The target is the molybdopterin synthase sulfur carrier subunit from the Bacteroidota/Chlorobiota group.

Target sequence: MISVNVKFFGPLRDAVKQDELTLDLPDVSTGEEAFGRLVALSPDLKKWRPSVRLAVNLEYVQFSHSLKSGDELSFIPPVSGG

Starting binder sequence: NPFLTRRETFEERFEEFRERLVRVRKRDAAGELSDGELAREVRGLLRQARRVQALSDRLSPEEKAASWAVYPFKAVKEALKRLAREAAARQ

Co-folded model of the target and the binder:
Amino acid sequence: MISVNVKFFGPLRDAVKQDELTLDLPDVSTGEEAFGRLVALSPDLKKWRPSVRLAVNLEYVQFSHSLKSGDELSFIPPVSGG
Amino acid sequence: NPFLTRRETFEERFEEFRERLVRVRKRDAAGELSDGELAREVRGLLRQARRVQALSDRLSPEEKAASWAVYPFKAVKEALKRLAREAAARQ
């Protein structure tokens, strides 16, 4: 298992009702698997998948990016509103 | 660039700030910075963050809503605060 730290902003924070959490994942996990686990915890997140970007340790990555223990994940909405 | 809008100016200055913070964190993680050098880099980053914040503060609600950088800027500011606390603890 690896452990990652997740930060939430804007509508994602509203959906999970918290700023951050620690997520335990299988040793071979990607951003896609991390988001899927978050959707299982907070189903309201599912609609945001097509529009959010992933940053790992402040660098933008594809959701296929492999994670390691201690990574900081930010799921960033594309704009603050409309 | 005289053709940048206010929003684009904020976004460009934000990217410069993010890139600099990432470089400083990587150099620190690689053992390339003394405690004094890290403190100096953190002070520079804090000044830069204030300038980016001032640009953000000039944006209208509509301009902020259209900007891809508003949420990433929040994330990067939090990361800088953490680095600043770590640097202070090492003094």

All structures and outcomes here come from computing and comparing predicted interfaces, not from measurement.

What does R18→A + E78→Q do to the starting binder? R18, in helix 1, hydrogen-bonds to the backbone of target L58 and rests against target Y60, while E78, in helix 4, has no steady partner.

Result: The modelled interface deteriorates, and the variant has no reliable placement. Alanine cannot match arginine's reach, a plausible cause, though the two swaps are not separated.

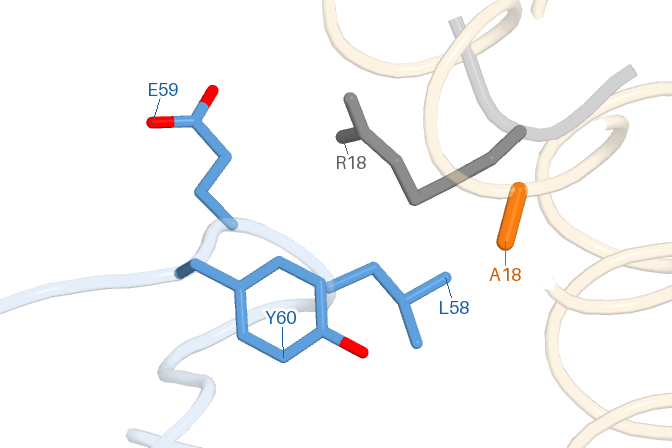
R18→A, with the old side chain in gray, the new one in orange, and target L58, E59 and Y60 in blue. These views use one predicted model apiece and draw its polar contacts as dashes; some don't hold up in repeat predictions, and the text doesn't count them.

How does the binder fare with E15→Q + P72→I? E15, in helix 1, grazes target Y60, and P72, in helix 4, lies against target I76.

Result: Predicted binding is weaker, with no convincing docked arrangement. Isoleucine branches close to the backbone and may fit poorly at position 72, but either swap could be responsible.

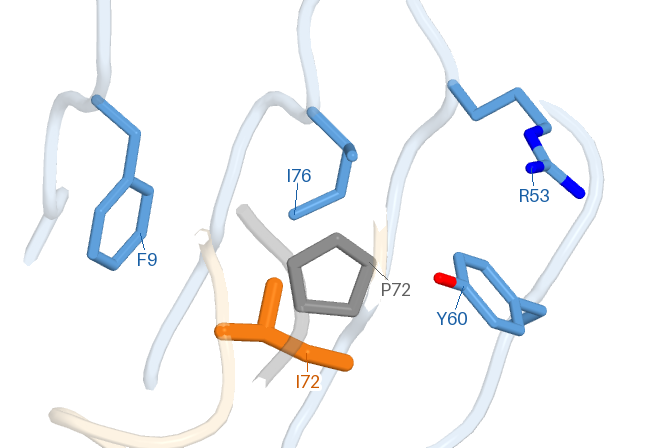
P72→I among target F9, R53, Y60 and I76.

What follows from L21→P + V70→T? Binder L21, in helix 1, leans on target L58, whereas V70, in helix 4, makes no lasting contact.

Result: The pair is predicted to be harmful, and the binder finds no clear seat on the target. Proline lacks the backbone hydrogen-bond donor a helix relies on and may distort helix 1, although V70→T could contribute.

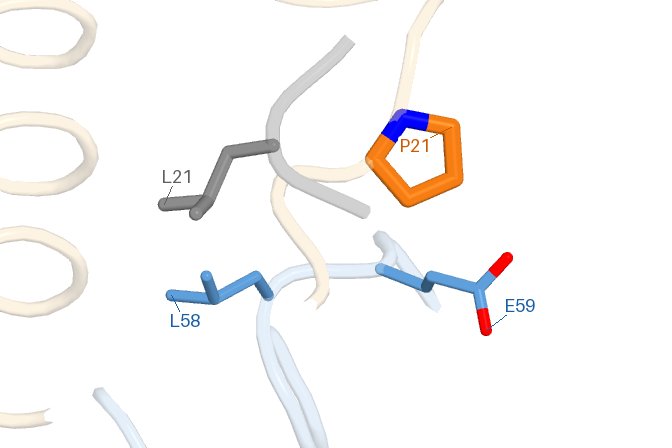
L21→P near target L58 and E59, with the variant laid onto the earlier design's pose.

What about E15→D alone, which shortens the binder side chain that brushes target Y60 and keeps its charge?

Result: The calculation disfavors it and leaves the binder's position uncertain. So faint an original contact does not explain the loss; aspartate's lower tendency to form helices might.

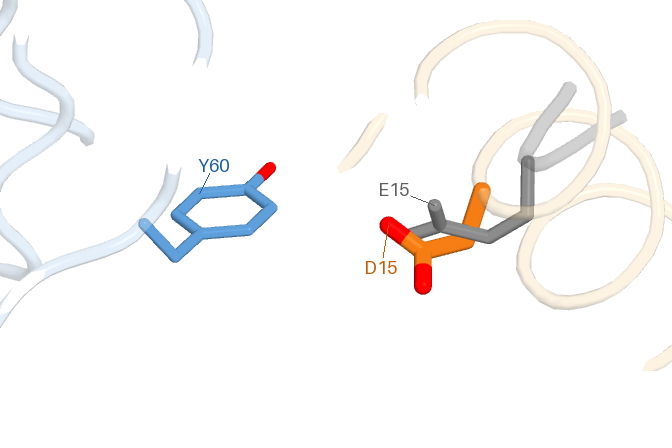
E15→D beside target Y60.

What is the effect of Y71→D? Binder Y71, in helix 4, lays its ring against target F9, G10 and P77.

Result: Predicted binding weakens, and no dependable complex emerges. A short, charged side chain probably cannot cover this nonpolar patch and is costly to remove from water.

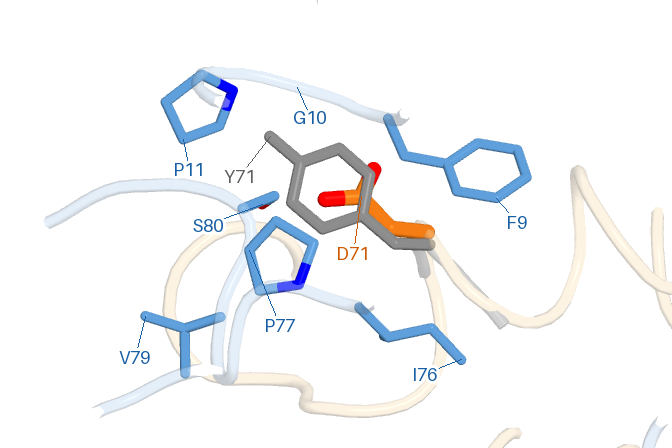
Y71→D near target F9, G10, I76 and P77, with the variant superimposed on the earlier design's pose.

How does Y71→M + A75→F compare with the starting binder? Both old residues sit in helix 4 and touch target F9, with Y71 also reaching target G10 and P77.

Result: The pair is predicted to be harmless but no real gain, so the starting binder remains the working design. M71 and F75 both meet only target F9. The binder shifts, gaining hydrogen bonds from E8 to the backbone of target G82 and from E15 to target Y60, while L21 and A79 leave target L58 and P72 leaves target I76. These changes may roughly cancel.

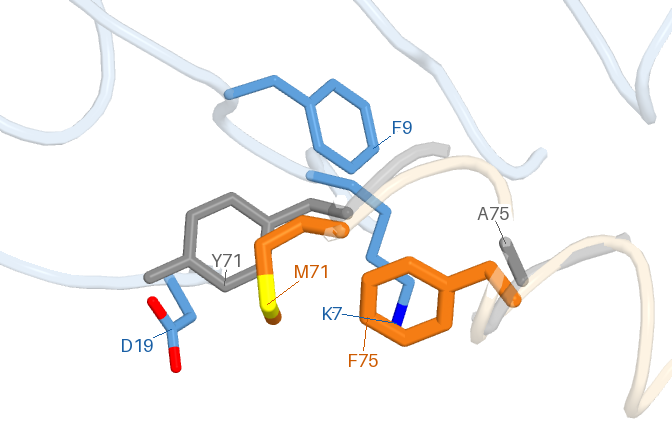
Y71→M + A75→F with target K7, F9 and D19, the old binder laid onto the new pose.

What happens with A65→D + V76→Q? Binder A65, in helix 3, hydrogen-bonds through its backbone to target S80, and V76, in helix 4, just reaches target L58.

Result: This variant is disfavored by the calculation and has no trustworthy pose. Aspartate may crowd the close approach to target S80, or polar glutamine may suit the neighborhood of target L58 poorly.

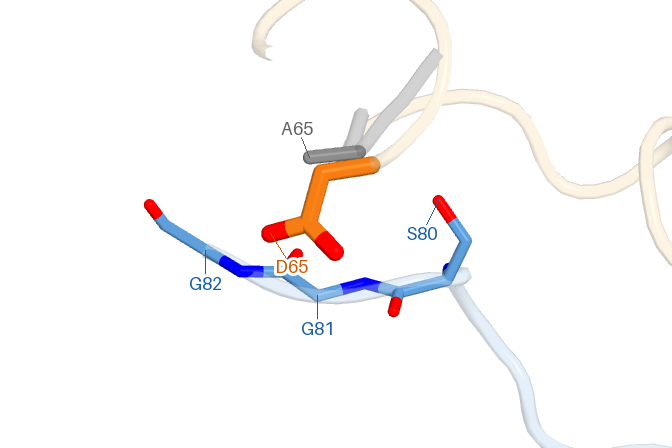
A65→D beside target S80, G81 and G82, with the variant placed on the earlier design's pose.

What does W68→E + K74→Q do? Both lie in binder helix 4, where W68 skims target R53, Y60 and V79, and K74 lightly touches target F9.

Result: The modelled interface improves greatly, and this variant becomes the working design. Q74 settles against target F9, while E68 only grazes target Y60. The binder moves so that R25 forms a salt bridge with target E72, the backbone of A69 hydrogen-bonds to target R53, and P72 meets target A55. Binder R18 lets go of target L58 and Y60, and V22 of target E59. Removing a bulky tryptophan may permit a better seating, but neither swap can be credited alone.

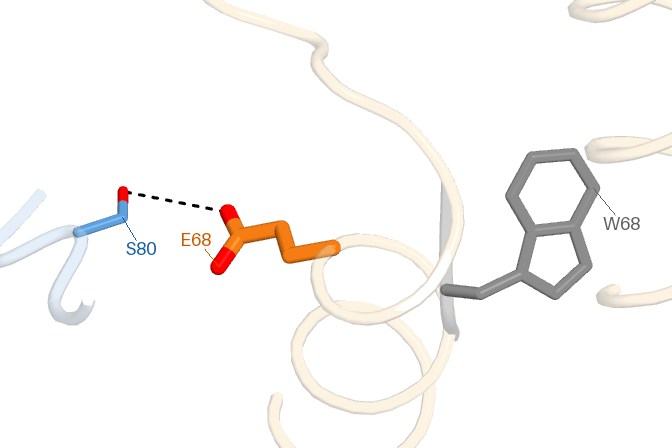
W68→E with target S80, the old binder laid onto the new pose.

How does the working design respond to P72→M? Binder P72 now rests against target A55, L58 and Y60.

Result: Predicted binding is stronger, and the swap is carried forward. M72 keeps those partners and adds target I76, suggesting that a long, flexible, nonpolar chain fills this hydrophobic surface better. With another shift, binder R18 regains its hydrogen bond to the backbone of target L58, while V22 touches target E59 and K26 forms a salt bridge with it. Binder A69, E78 and R82 lose contacts with target R53, F9 and E20, respectively.

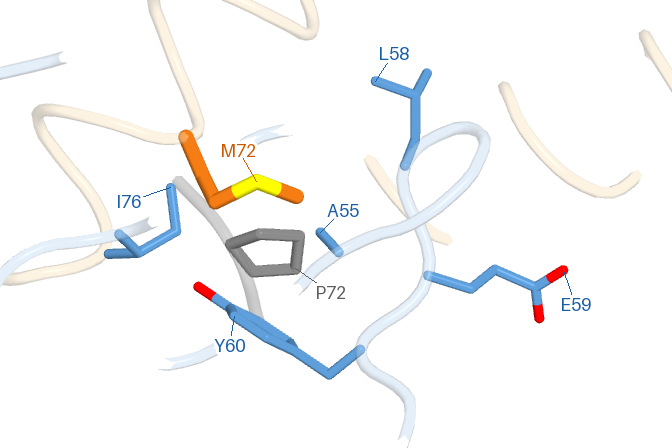
P72→M among target A55, L58, E59, Y60 and I76.

What comes of V76→I? In the working design, binder V76 sits against target L58.

Result: The swap is predicted to be very harmful. The isoleucine still touches target L58, so the contacts do not explain the drop. Perhaps there is little room for even one extra carbon.

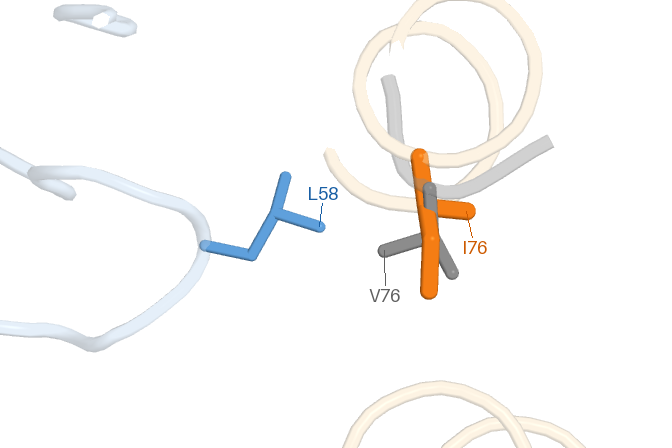
V76→I next to target L58.

And V76→W, which replaces the same binder valine against target L58 with an aromatic side chain?

Result: Predicted binding is far weaker, and the binder cannot be placed with confidence. Together with the isoleucine variant, this suggests a tight size limit at position 76.

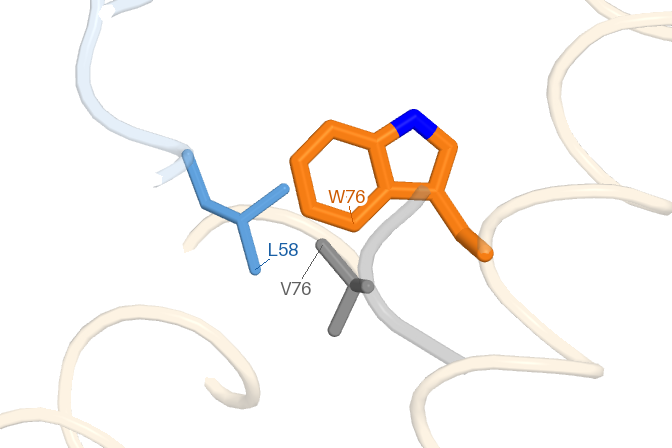
V76→W next to target L58.

How does E15→K + Y71→L turn out? Binder E15 now has no regular partner, while Y71 spans target F9, G10, I76 and P77.

Result: The modelled interface deteriorates sharply. K15 finds no steady contact, and L71 keeps only target P77. Losing the broad ring is a likely cause, though position 15 may share the blame, since changing it alone is also disfavored in the starting binder.

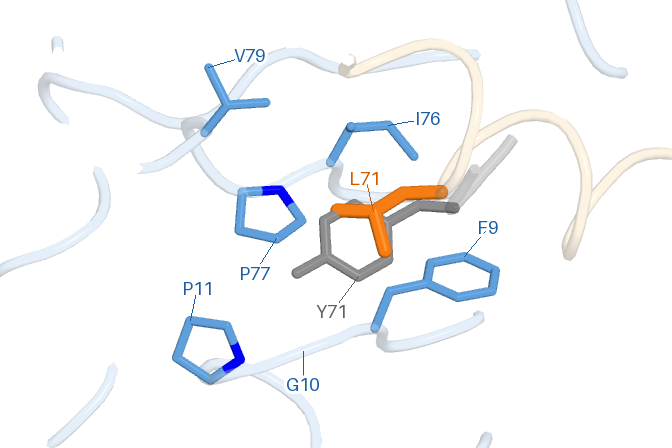
Y71→L among target F9, G10, P11, I76, P77 and V79.

What is the outcome of R18→W + A66→Q? Binder R18 hydrogen-bonds to the backbone of target L58, and A66, in helix 3, brushes target V79 and S80.

Result: The calculation disfavors the pair. W18 keeps the hydrogen bond and lies against target L58 and Y60, and Q66 stays at the fringe, but binder L21 loses its hold on target L58. The large ring may displace that neighbor, although its effect is not isolated.

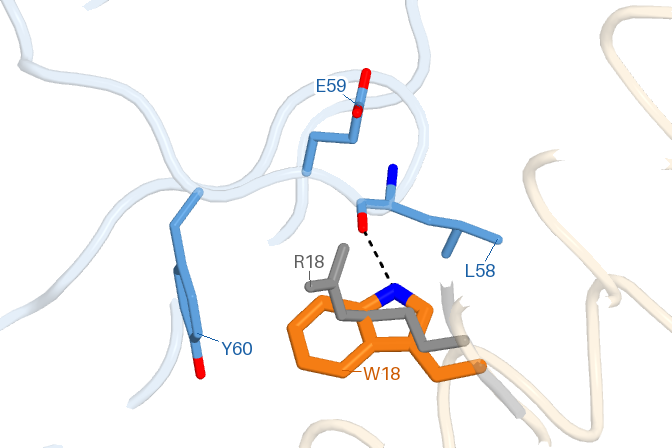
R18→W beside target L58, E59 and Y60.

Where does L21→F + A66→G lead? Binder L21 contacts target L58, while A66 only skims target V79 and S80.

Result: Binding is predicted to be weaker. Both positions keep their partners, and binder R25 gains a hydrogen bond to the backbone of target N57, but binder A79 parts from target L58. Phenylalanine may disturb the fit around that leucine, or glycine may loosen helix 3.

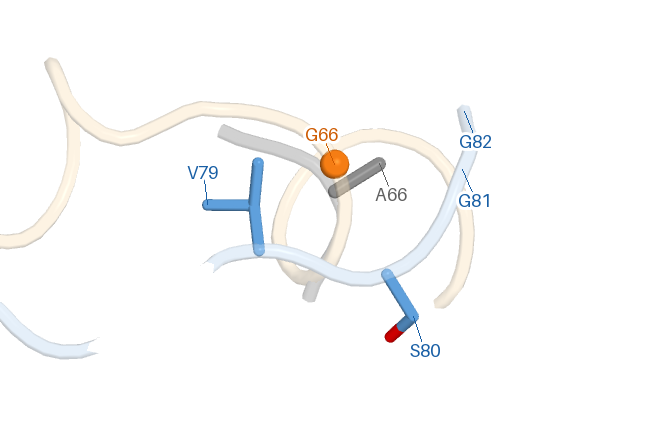
A66→G near target V79, S80, G81 and G82.

What does the calculation make of L21→K + V22→L? These neighbors in binder helix 1 both press on target L58, and V22 also meets target E59.

Result: It strongly disfavors them and gives no reliable docking. A charged lysine probably suits the nonpolar cluster around target L58 badly, and the larger residue at 22 may add crowding.

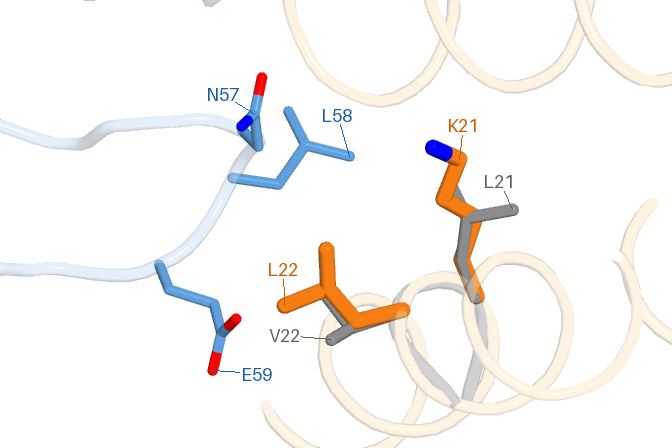
L21→K + V22→L near target N57, L58 and E59, with the variant overlaid on the earlier design's pose.

How does the binder fare with F17→L + E78→D? F17, in helix 1, has no lasting target contact, and E78 now forms a salt bridge with target K7.

Result: The pair is predicted to be helpful and joins the working design. D78 keeps the salt bridge, L17 still has no steady partner, and binder A79 loses touch with target L58. These contacts do not account for the gain, which might come from subtler packing within the binder or from the shorter acid.

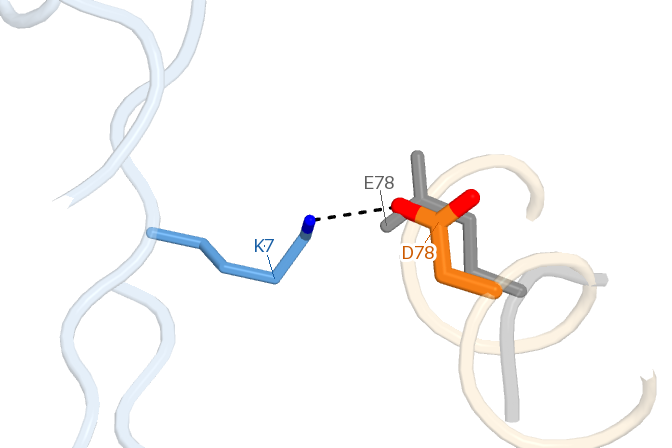
E78→D beside target K7.

What happens with E68→V + M72→V? Binder E68 now forms a salt bridge with target R53 and lies along target I76 and V79, while M72 covers target A55, L58, Y60 and I76.

Result: Predicted binding is much weaker. V68 retains the nonpolar contacts but loses the salt bridge, V72 reaches only target Y60 and I76, and binder Y71 slips off target G10. Both the missing charge and the shorter reach plausibly matter, in unknown shares.

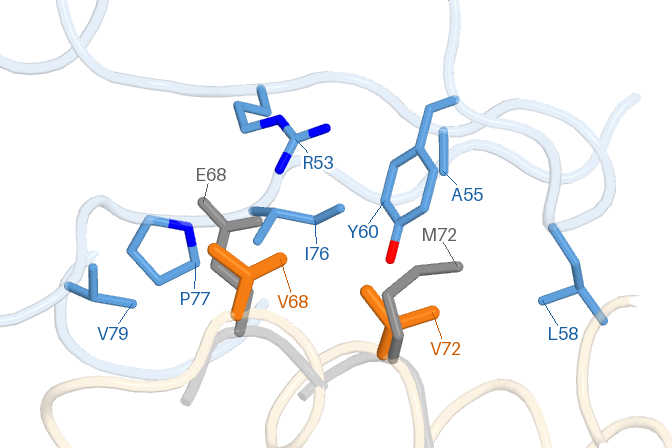
E68→V + M72→V among target R53, A55, L58, Y60, I76 and V79.

The best design overall carries F17→L + W68→E + P72→M + K74→Q + E78→D. Its interface is modelled with confidence, and its predicted binding is far stronger than the starting binder's.

Final binder sequence: NPFLTRRETFEERFEELRERLVRVRKRDAAGELSDGELAREVRGLLRQARRVQALSDRLSPEEKAASEAVYMFQAVKDALKRLAREAAARQ

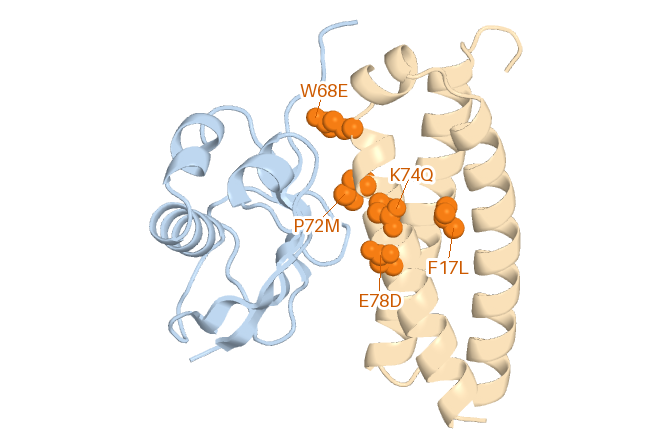
The whole final complex, with the target in pale blue, the binder in pale orange, and side chains that differ from the start as orange spheres.

The predictions favor a binder that covers this target's nonpolar strand and loop residues with closely fitted side chains. In helix 4, that means a broad ring such as Y71 over target F9, G10, I76 and P77, and a long, flexible M72 across target A55, L58, Y60 and I76, with Q74 also against target F9. Methionine at 71 is tolerated in the starting binder when paired with A75→F. Target L58 is best surrounded by modest aliphatic residues, here binder L21, V22 and V76.

Around this center, the favored design matches charges: binder E68 with target R53, D78 with target K7, K26 with target E59, and R25 and R82 with target E72. Binder R18 hydrogen-bonds to the backbone of target L58, and the backbone of binder A65 pairs with target S80.

The clearest things to avoid, each disfavored as a single swap, are larger side chains at binder position 76 and aspartate at 71 or 15. With less certainty, paired swaps argue against leucine at 71, branched valine or isoleucine at 72, valine in place of the acid at 68, and replacing R18, L21, V22, A65 or A66.